Q: What are the target and the starting design, and how do they sit together?

A: The target is a DUF86 domain-containing protein from Bacillota: MSKIEWEVLQEKLAALLQYYKELKTLEGITWEEYSQNYLYKRAVERLIQLMVEVATDINNMLLKSLGKGPTPDYFSSFVELAEAGVIPMDFALEIAPSTGLRNVIVHEYQKLDDRIVYASIKKTLTYYFRYLQLITDYVNSLK

The starting binder is a 64-residue minibinder: MDLVNITPEEMEELYAQYLRRIAEEGGSMEEAERTVERAKEYYRRHLETGELRFLARAHALLHQ

Folding the sequences together gives this model.
């Protein structure tokens, strides 16, 4: 991986950590608070979208560095990363479904169910924190 | 749905959901059915070997 590609990867990891911290501030809100406040809804929706997208960017950058081509979709980027040994396969199957929620947010917004988004806050935090740990460990093992 | 511990019955539901989605999108149903058959083959390999990579490949086909 070139010095420039390495710097871009570090920027993406920092961005993901920042999005995680922002979403973490919303972990404690109740359904009543969430459902009555459009600002919470827009923030959570956007943060989930950004976290999935930046993680997919990271996945494809790492796969490219391993001589693998880009994946056809976001879900596959997690599976291929696990097939390459970067993350455990069981973890890939736990985190990859978050890409389905991102697809609804981006492409089928009128069908978006606020209760599903609210319920996903804690799981998204759990999965993307572990993702950050796993990727950081992998990247450090390359140094 | 727990993709790691999915039951055969839940997999049948995923095959049906995939076919419905492709039909709604106006895609080729012949190609969609071939994709389902490939996913079923991977799921069978998963059941036979216990290897999670085959289960993951089945899921990836159905999420494209």
């Amino acid at each position: 991986m070139s010095k420039i590609e390495w710097e871009v990867l570090q920027e993406k990891l920092a961005a993901l950590l920042q999005y995680y911290k922002e979403l973490k501030t919303l972990e404690g809100i109740t359904w009543e608070e969430y459902s009555q406040n459009y600002l919470y809804k827009r923030a959570v929706e956007r943060l989930i979208q950004l976290m999935v997208e930046v993680a997919t960017d990271i996945n494809n950058m790492l796969l490219k560095s391993l001589g693998k081509g880009p994946t056809p979709d976001y879900f596959s980027s997690f599976v291929e990363l696990a097939e390459a040994g970067v993350i455990p396969m069981d973890f890939a199957l736990e985190i990859a479904p978050s890409t389905g929620l991102r697809n609804v947010i981006v492409h089928e917004y009128q069908k978006l169910d606020d209760r599903i988004v609210y319920a996903s806050i804690k799981k998204t935090l759990t999965y993307y924190f572990r993702y950050l740990q796993l990727i950081t460990d992998y990247v450090n093992s390359l140094k | 749905m727990d993709l790691v511990n999915i039951t055969p019955e839940e997999m049948e539901e995923l095959y049906a959901q995939y076919l419905r989605r492709i039909a709604e999108e106006g895609g080729s149903m012949e190609e969609a059915e071939r994709t389902v058959e490939r996913a079923k083959e991977y799921y069978r390999r998963h059941l036979e070997t216990g290897e999670l990579r085959f289960l993951a490949r089945a899921h990836a086909l159905l999420h494209q």

Every structure and every verdict on binding here is computed, not measured. The binder's third helix and N-terminal loop cover a hydrophobic target patch formed by Phe75, Val79, Met89, Leu93 and Pro97. At its edge, binder Arg57 makes a salt bridge with target Glu83. Each design mutates the template, meaning the best binder so far.

Q: Claim: methionine in place of Leu3, valine in place of Leu52 and serine in place of Ala60 make a better binder. Agree or disagree?

A: Disagree; predicted binding is far worse, with no reliable pose. Leu3 and Ala60 touch target Phe75, and Leu52 touches Met89, so the mutations may disturb both ends of the patch.

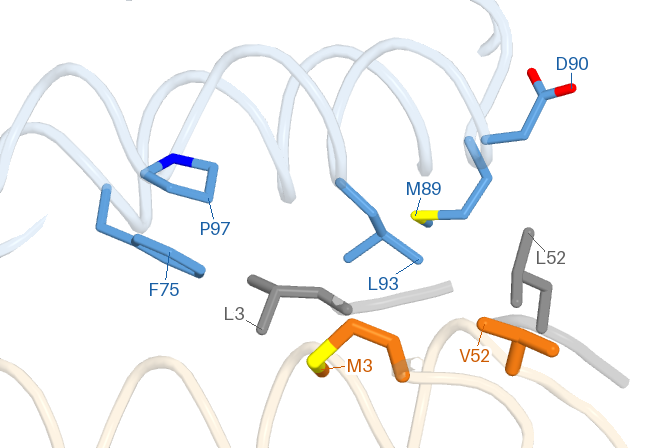
Positions 3 and 52 mutated near target Phe75 and Met89, with old side chains gray, new ones orange and target residues blue. Each close-up shows one of several predicted models, with close polar atoms joined by dashes; the text goes by what most predictions agree on, which may be fewer bonds.

Q: Is a design with asparagine in place of Val4 and aspartate in place of Glu51 stronger?

A: No, it is predicted to be much weaker, and its placement is uncertain. Val4 rests on target Asp90 and Leu93, while Glu51 has no lasting contact. Neither mutation can be blamed alone.

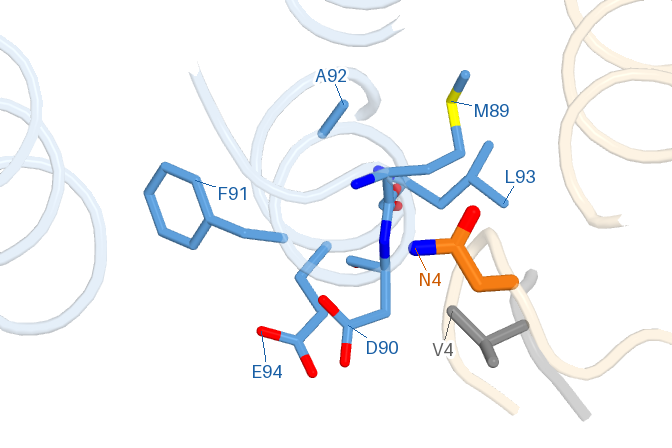
Asparagine at 4, overlaid on the template's pose, near target Asp90 and Leu93.

Q: Do lysine in place of Leu52 and glycine in place of Ala56 undermine what the template does well?

A: No, they build on it, with a large predicted gain. Lys52 keeps leucine's packing on target Met89 and Asp90 and adds a salt bridge to Asp90. Gly56 only grazes Val79, Met89 and Leu93, where alanine packs, perhaps letting the helix settle differently: binder Ala60 shifts from Phe75 to Val79, and Val4 leaves Leu93. This becomes the template.

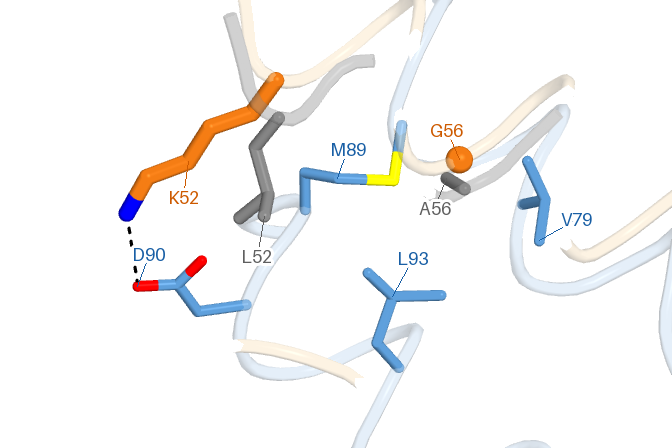
Lysine at 52 and glycine at 56 beside target Val79, Met89, Asp90 and Leu93.

Q: Claim: glutamine in place of Arg53, tyrosine in place of Arg57 and serine in place of His63 improve binding. Agree?

A: Disagree; the prediction is far worse, with no convincing pose. Both arginines lie against target Glu83, and His63 against Phe75. Losing positive charge beside that glutamate is a plausible cost.

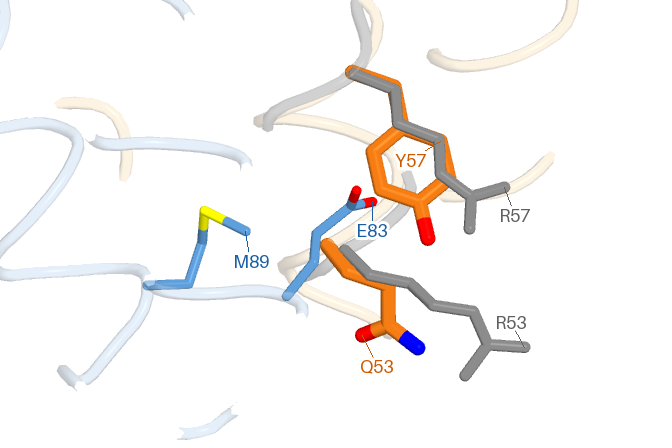
Glutamine at 53 and tyrosine at 57, overlaid on the template's pose, near target Glu83 and Met89.

Q: Is binding stronger with asparagine in place of Val4, tyrosine in place of His59 and leucine in place of Ala60?

A: Yes, it is predicted to be stronger. Asn4 hydrogen-bonds to the backbone of target Asp90 and reaches Leu93, while Tyr59 keeps histidine's contacts with Phe75 and Leu93. The larger Leu60 extends from Val79 to Ser76 and Glu80. Binder His63 gains a hydrogen bond to Asp73, though Lys52 loses Asp90, salt bridge included. All three mutations enter the template, so Asn4 is acceptable in this setting.

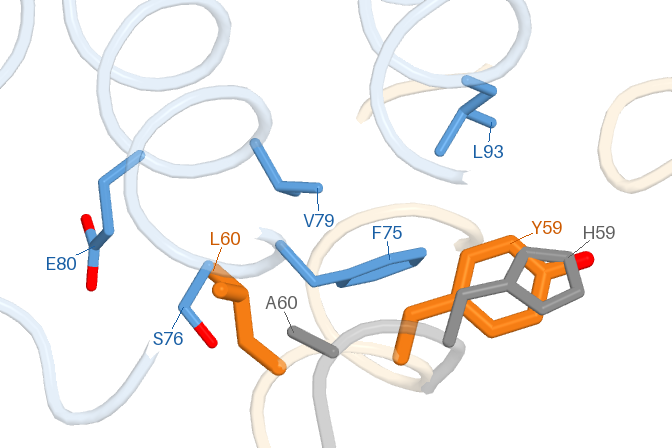
Tyrosine at 59 and leucine at 60 beside target Phe75, Val79 and Leu93.

Q: Do aspartate in place of Ser28, glutamate in place of Met29 and histidine in place of Arg53 undermine the template?

A: No, the design keeps pace in the predictions. His53 hydrogen-bonds to target Glu83 and packs against it and Met89, which arginine only brushes. Positions 28 and 29 have no regular target contact. The template stays.

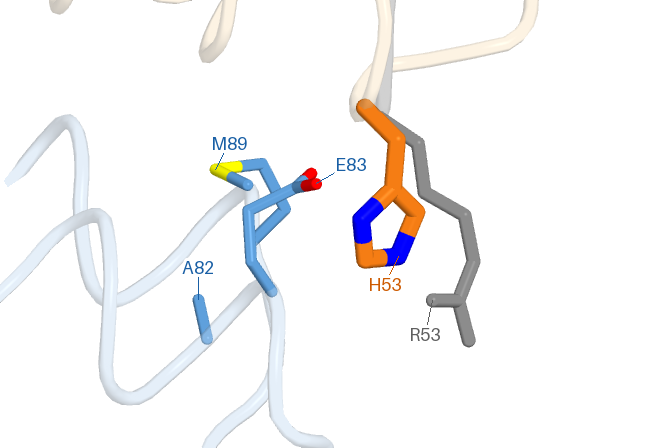
Histidine at 53 near target Ala82, Glu83 and Met89.

Q: Claim: phenylalanine in place of Gly56 and alanine in place of Arg57 give a better binder. Agree?

A: Disagree; modelled binding is far worse, and no dependable pose emerges. A ring may not fit where glycine skims target Val79 and Met89, and alanine cannot form the salt bridge to Glu83.

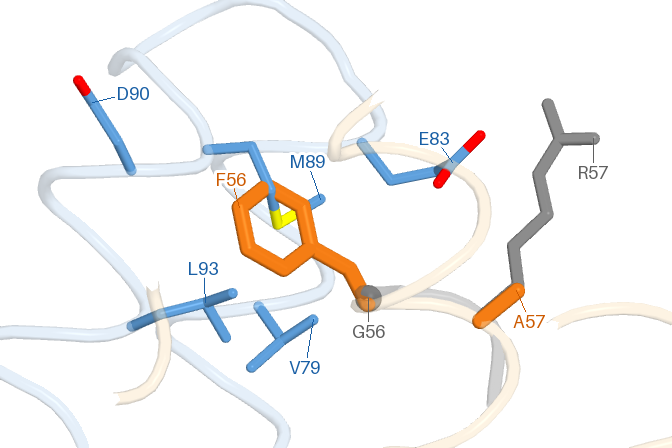
Phenylalanine at 56 and alanine at 57, overlaid on the template's pose, near target Val79, Glu83 and Met89.

Q: Is it stronger with aspartate in place of Asn4, aspartate in place of Pro8 and isoleucine in place of Leu60?

A: No, it is expected to be far weaker, without a settled pose. Asp4 would put negative charge beside target Asp90, and isoleucine's branching may fit Val79 less well. Pro8 makes no steady contact.

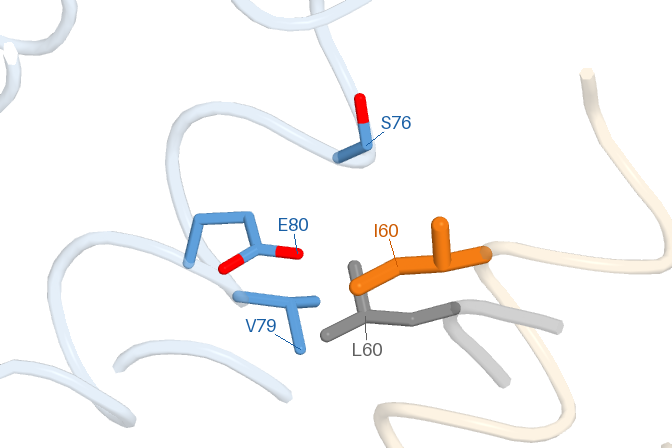
Isoleucine at 60 near target Ser76, Val79 and Glu80.

Q: Do aspartate in place of Ser28, aspartate in place of Glu51 and histidine in place of Arg53 undermine the template?

A: No, they improve predicted binding, and this becomes the template. His53 again hydrogen-bonds to target Glu83 and packs on Met89, and binder Lys52 regains its packing on Asp90. The earlier His53 design differs only at 29 and 51, neither steadily touching the target, so the mutated residues' contacts don't explain why this one does better.

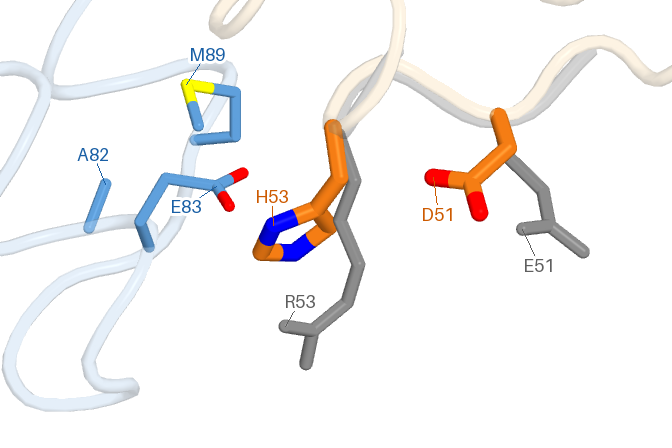
Aspartate at 51 and histidine at 53, with target Ala82, Glu83 and Met89.

Q: Claim: arginine in place of Leu55, lysine in place of Arg57 and methionine in place of His63 bind better. Agree?

A: Disagree; the design is predicted to be far worse, with no trustworthy pose. Arg55 would bring charge against target Leu93, lysine may not reproduce arginine's hold on Glu83, and methionine gives up the hydrogen bond to Asp73.

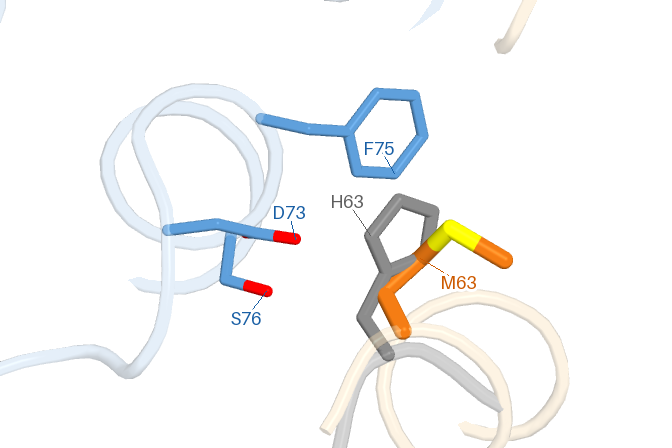
Methionine at 63, overlaid on the template's pose, near target Asp73 and Phe75.

Q: Is it stronger with alanine in place of Leu3, asparagine in place of Lys52 and leucine in place of His53?

A: No, computed binding is much weaker and the pose unresolved. The shorter side chains at 3 and 52 probably cover less of target Phe75, Pro97 and Met89, and leucine cannot hydrogen-bond to Glu83.

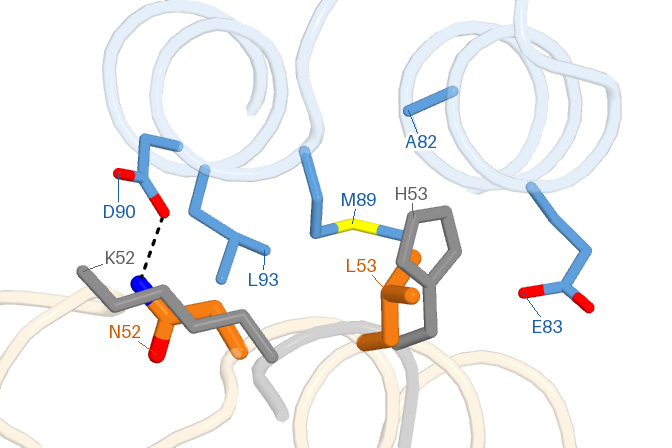
Asparagine at 52 and leucine at 53 near target Glu83, Met89 and Asp90.

Q: Do phenylalanine in place of Leu3, methionine in place of Lys52 and serine in place of Leu55 undermine the template?

A: Yes, severely in the prediction, which finds no clear pose. Serine likely leaves target Leu93 less covered, methionine removes the positive charge near Asp90, and phenylalanine adds bulk by Phe75.

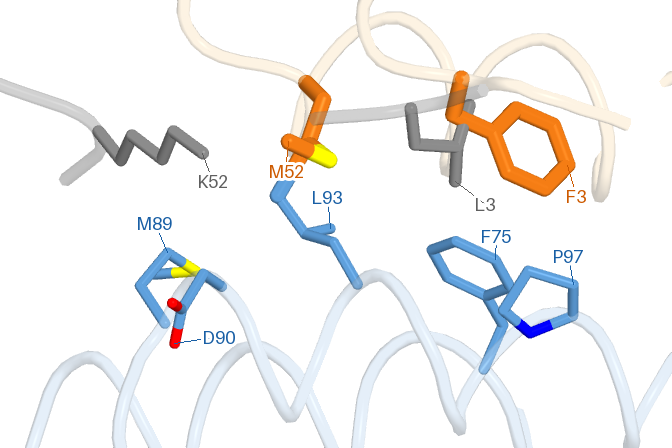
Phenylalanine at 3 and methionine at 52 near target Phe75, Met89 and Asp90.

Q: Claim: leucine in place of Lys52, arginine in place of His53 and arginine in place of Leu60 make a better binder. Agree?

A: Disagree; predicted binding is far worse. Leu52 keeps lysine's packing, but Arg53 loses the hydrogen bond to target Glu83. Arg60 gains salt bridges to Glu80 and Glu83 while leaving Val79. Binder Leu55 comes off Leu93, Arg57 loses its salt bridge and His63 its hydrogen bond, so the new charge pairs apparently fail to compensate.

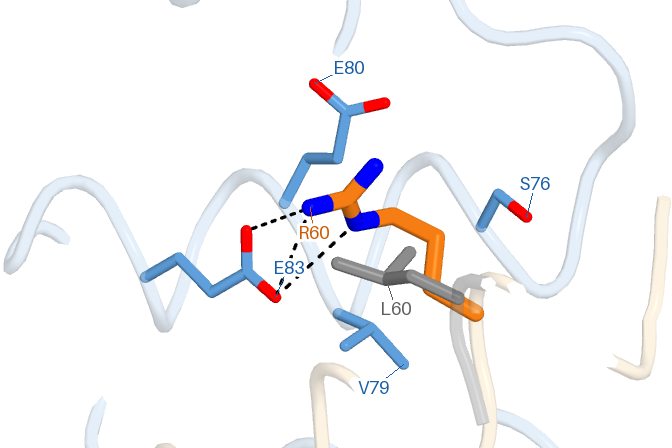
Arginine at 60 near target Val79, Glu80 and Glu83.

Q: Is it stronger with phenylalanine in place of Leu3, methionine in place of Tyr59 and asparagine in place of His63?

A: No, it is modelled as far weaker. Phe3 adds a contact with target Leu93, while Met59 loses it. Asn63 keeps the hydrogen bond to Asp73 but no longer packs against it. Losing the rings beside Phe75 may matter, though these modest changes hardly explain the drop.

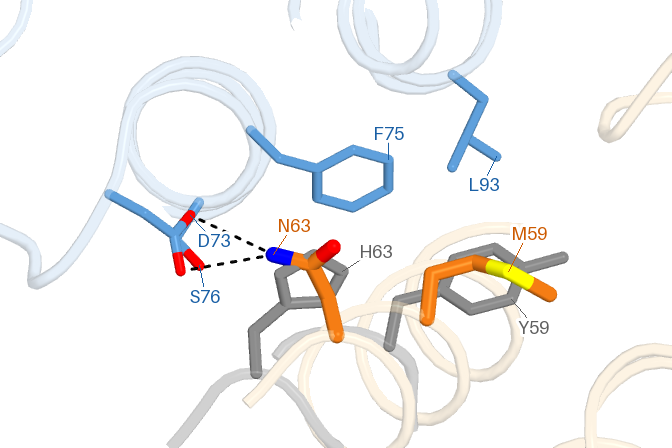
Methionine at 59 and asparagine at 63 near target Asp73, Phe75 and Leu93.

Q: Do phenylalanine in place of Leu3 and tryptophan in place of Arg57 undermine the template?

A: Yes, predicted binding falls steeply, and the pose is uncertain. Tryptophan cannot make the salt bridge to target Glu83, although Phe3, replacing leucine against Phe75 and Pro97, may share the blame.

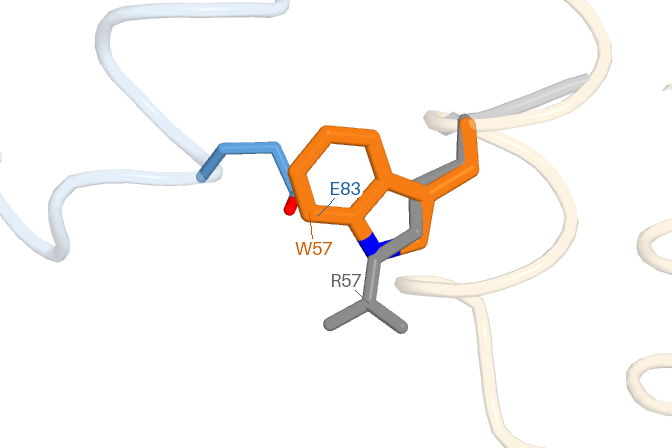
Tryptophan at 57, overlaid on the template's pose, near target Glu83.

Q: Claim: valine in place of Leu55 and phenylalanine in place of Leu60 bind better. Agree?

A: Disagree; the prediction is far worse, with no credible pose. Valine may fall short of target Leu93, and phenylalanine may crowd Ser76, Val79 and Glu80.

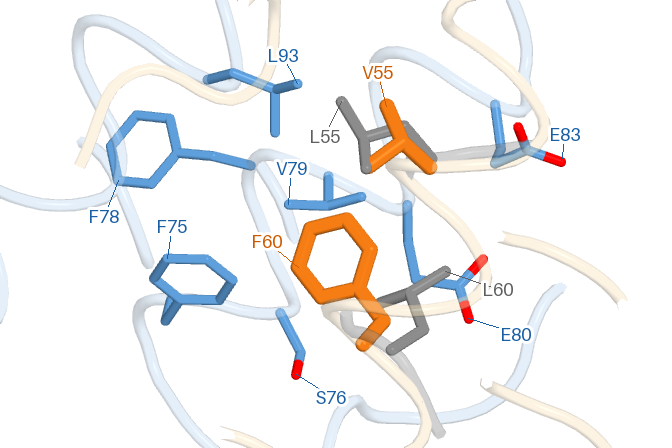
Valine at 55 and phenylalanine at 60, overlaid on the template's pose, near target Val79 and Leu93.

Q: Which design is best overall?

A: The one carrying Asn4, Asp28, Asp51, Lys52, His53, Gly56, Tyr59 and Leu60. It has a confidently modelled interface and is predicted to bind far better than the start: MDLNNITPEEMEELYAQYLRRIAEEGGDMEEAERTVERAKEYYRRHLETGDKHFLGRAYLLLHQ

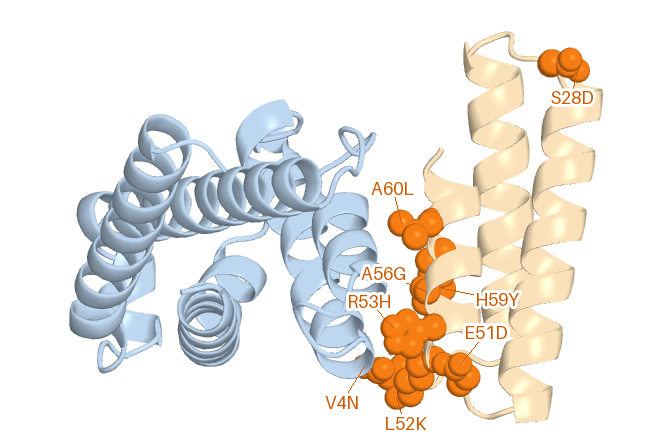
The final complex, with the target pale blue, the binder pale orange and mutated side chains as orange spheres.

Q: What does this target want from a binder?

A: The predictions favor well-fitted hydrophobic contacts in the center: binder Leu3 on target Phe75 and Pro97, Leu55 on Leu93, Tyr59 on Phe75 and Leu93, and Leu60 on Val79, with tiny Gly56 between them. Around the acidic rim they favor hydrogen-bond donors and positive charges: binder Asn4 and Lys52 at target Asp90, His53 and Arg57 at Glu83, and His63 at Asp73.

They disfavor designs that replace Leu3, Leu55, Arg57 or Leu60, add bulk at 56, or put an acid at 4. Since mutations always come in groups, each preference for a single position remains an inference.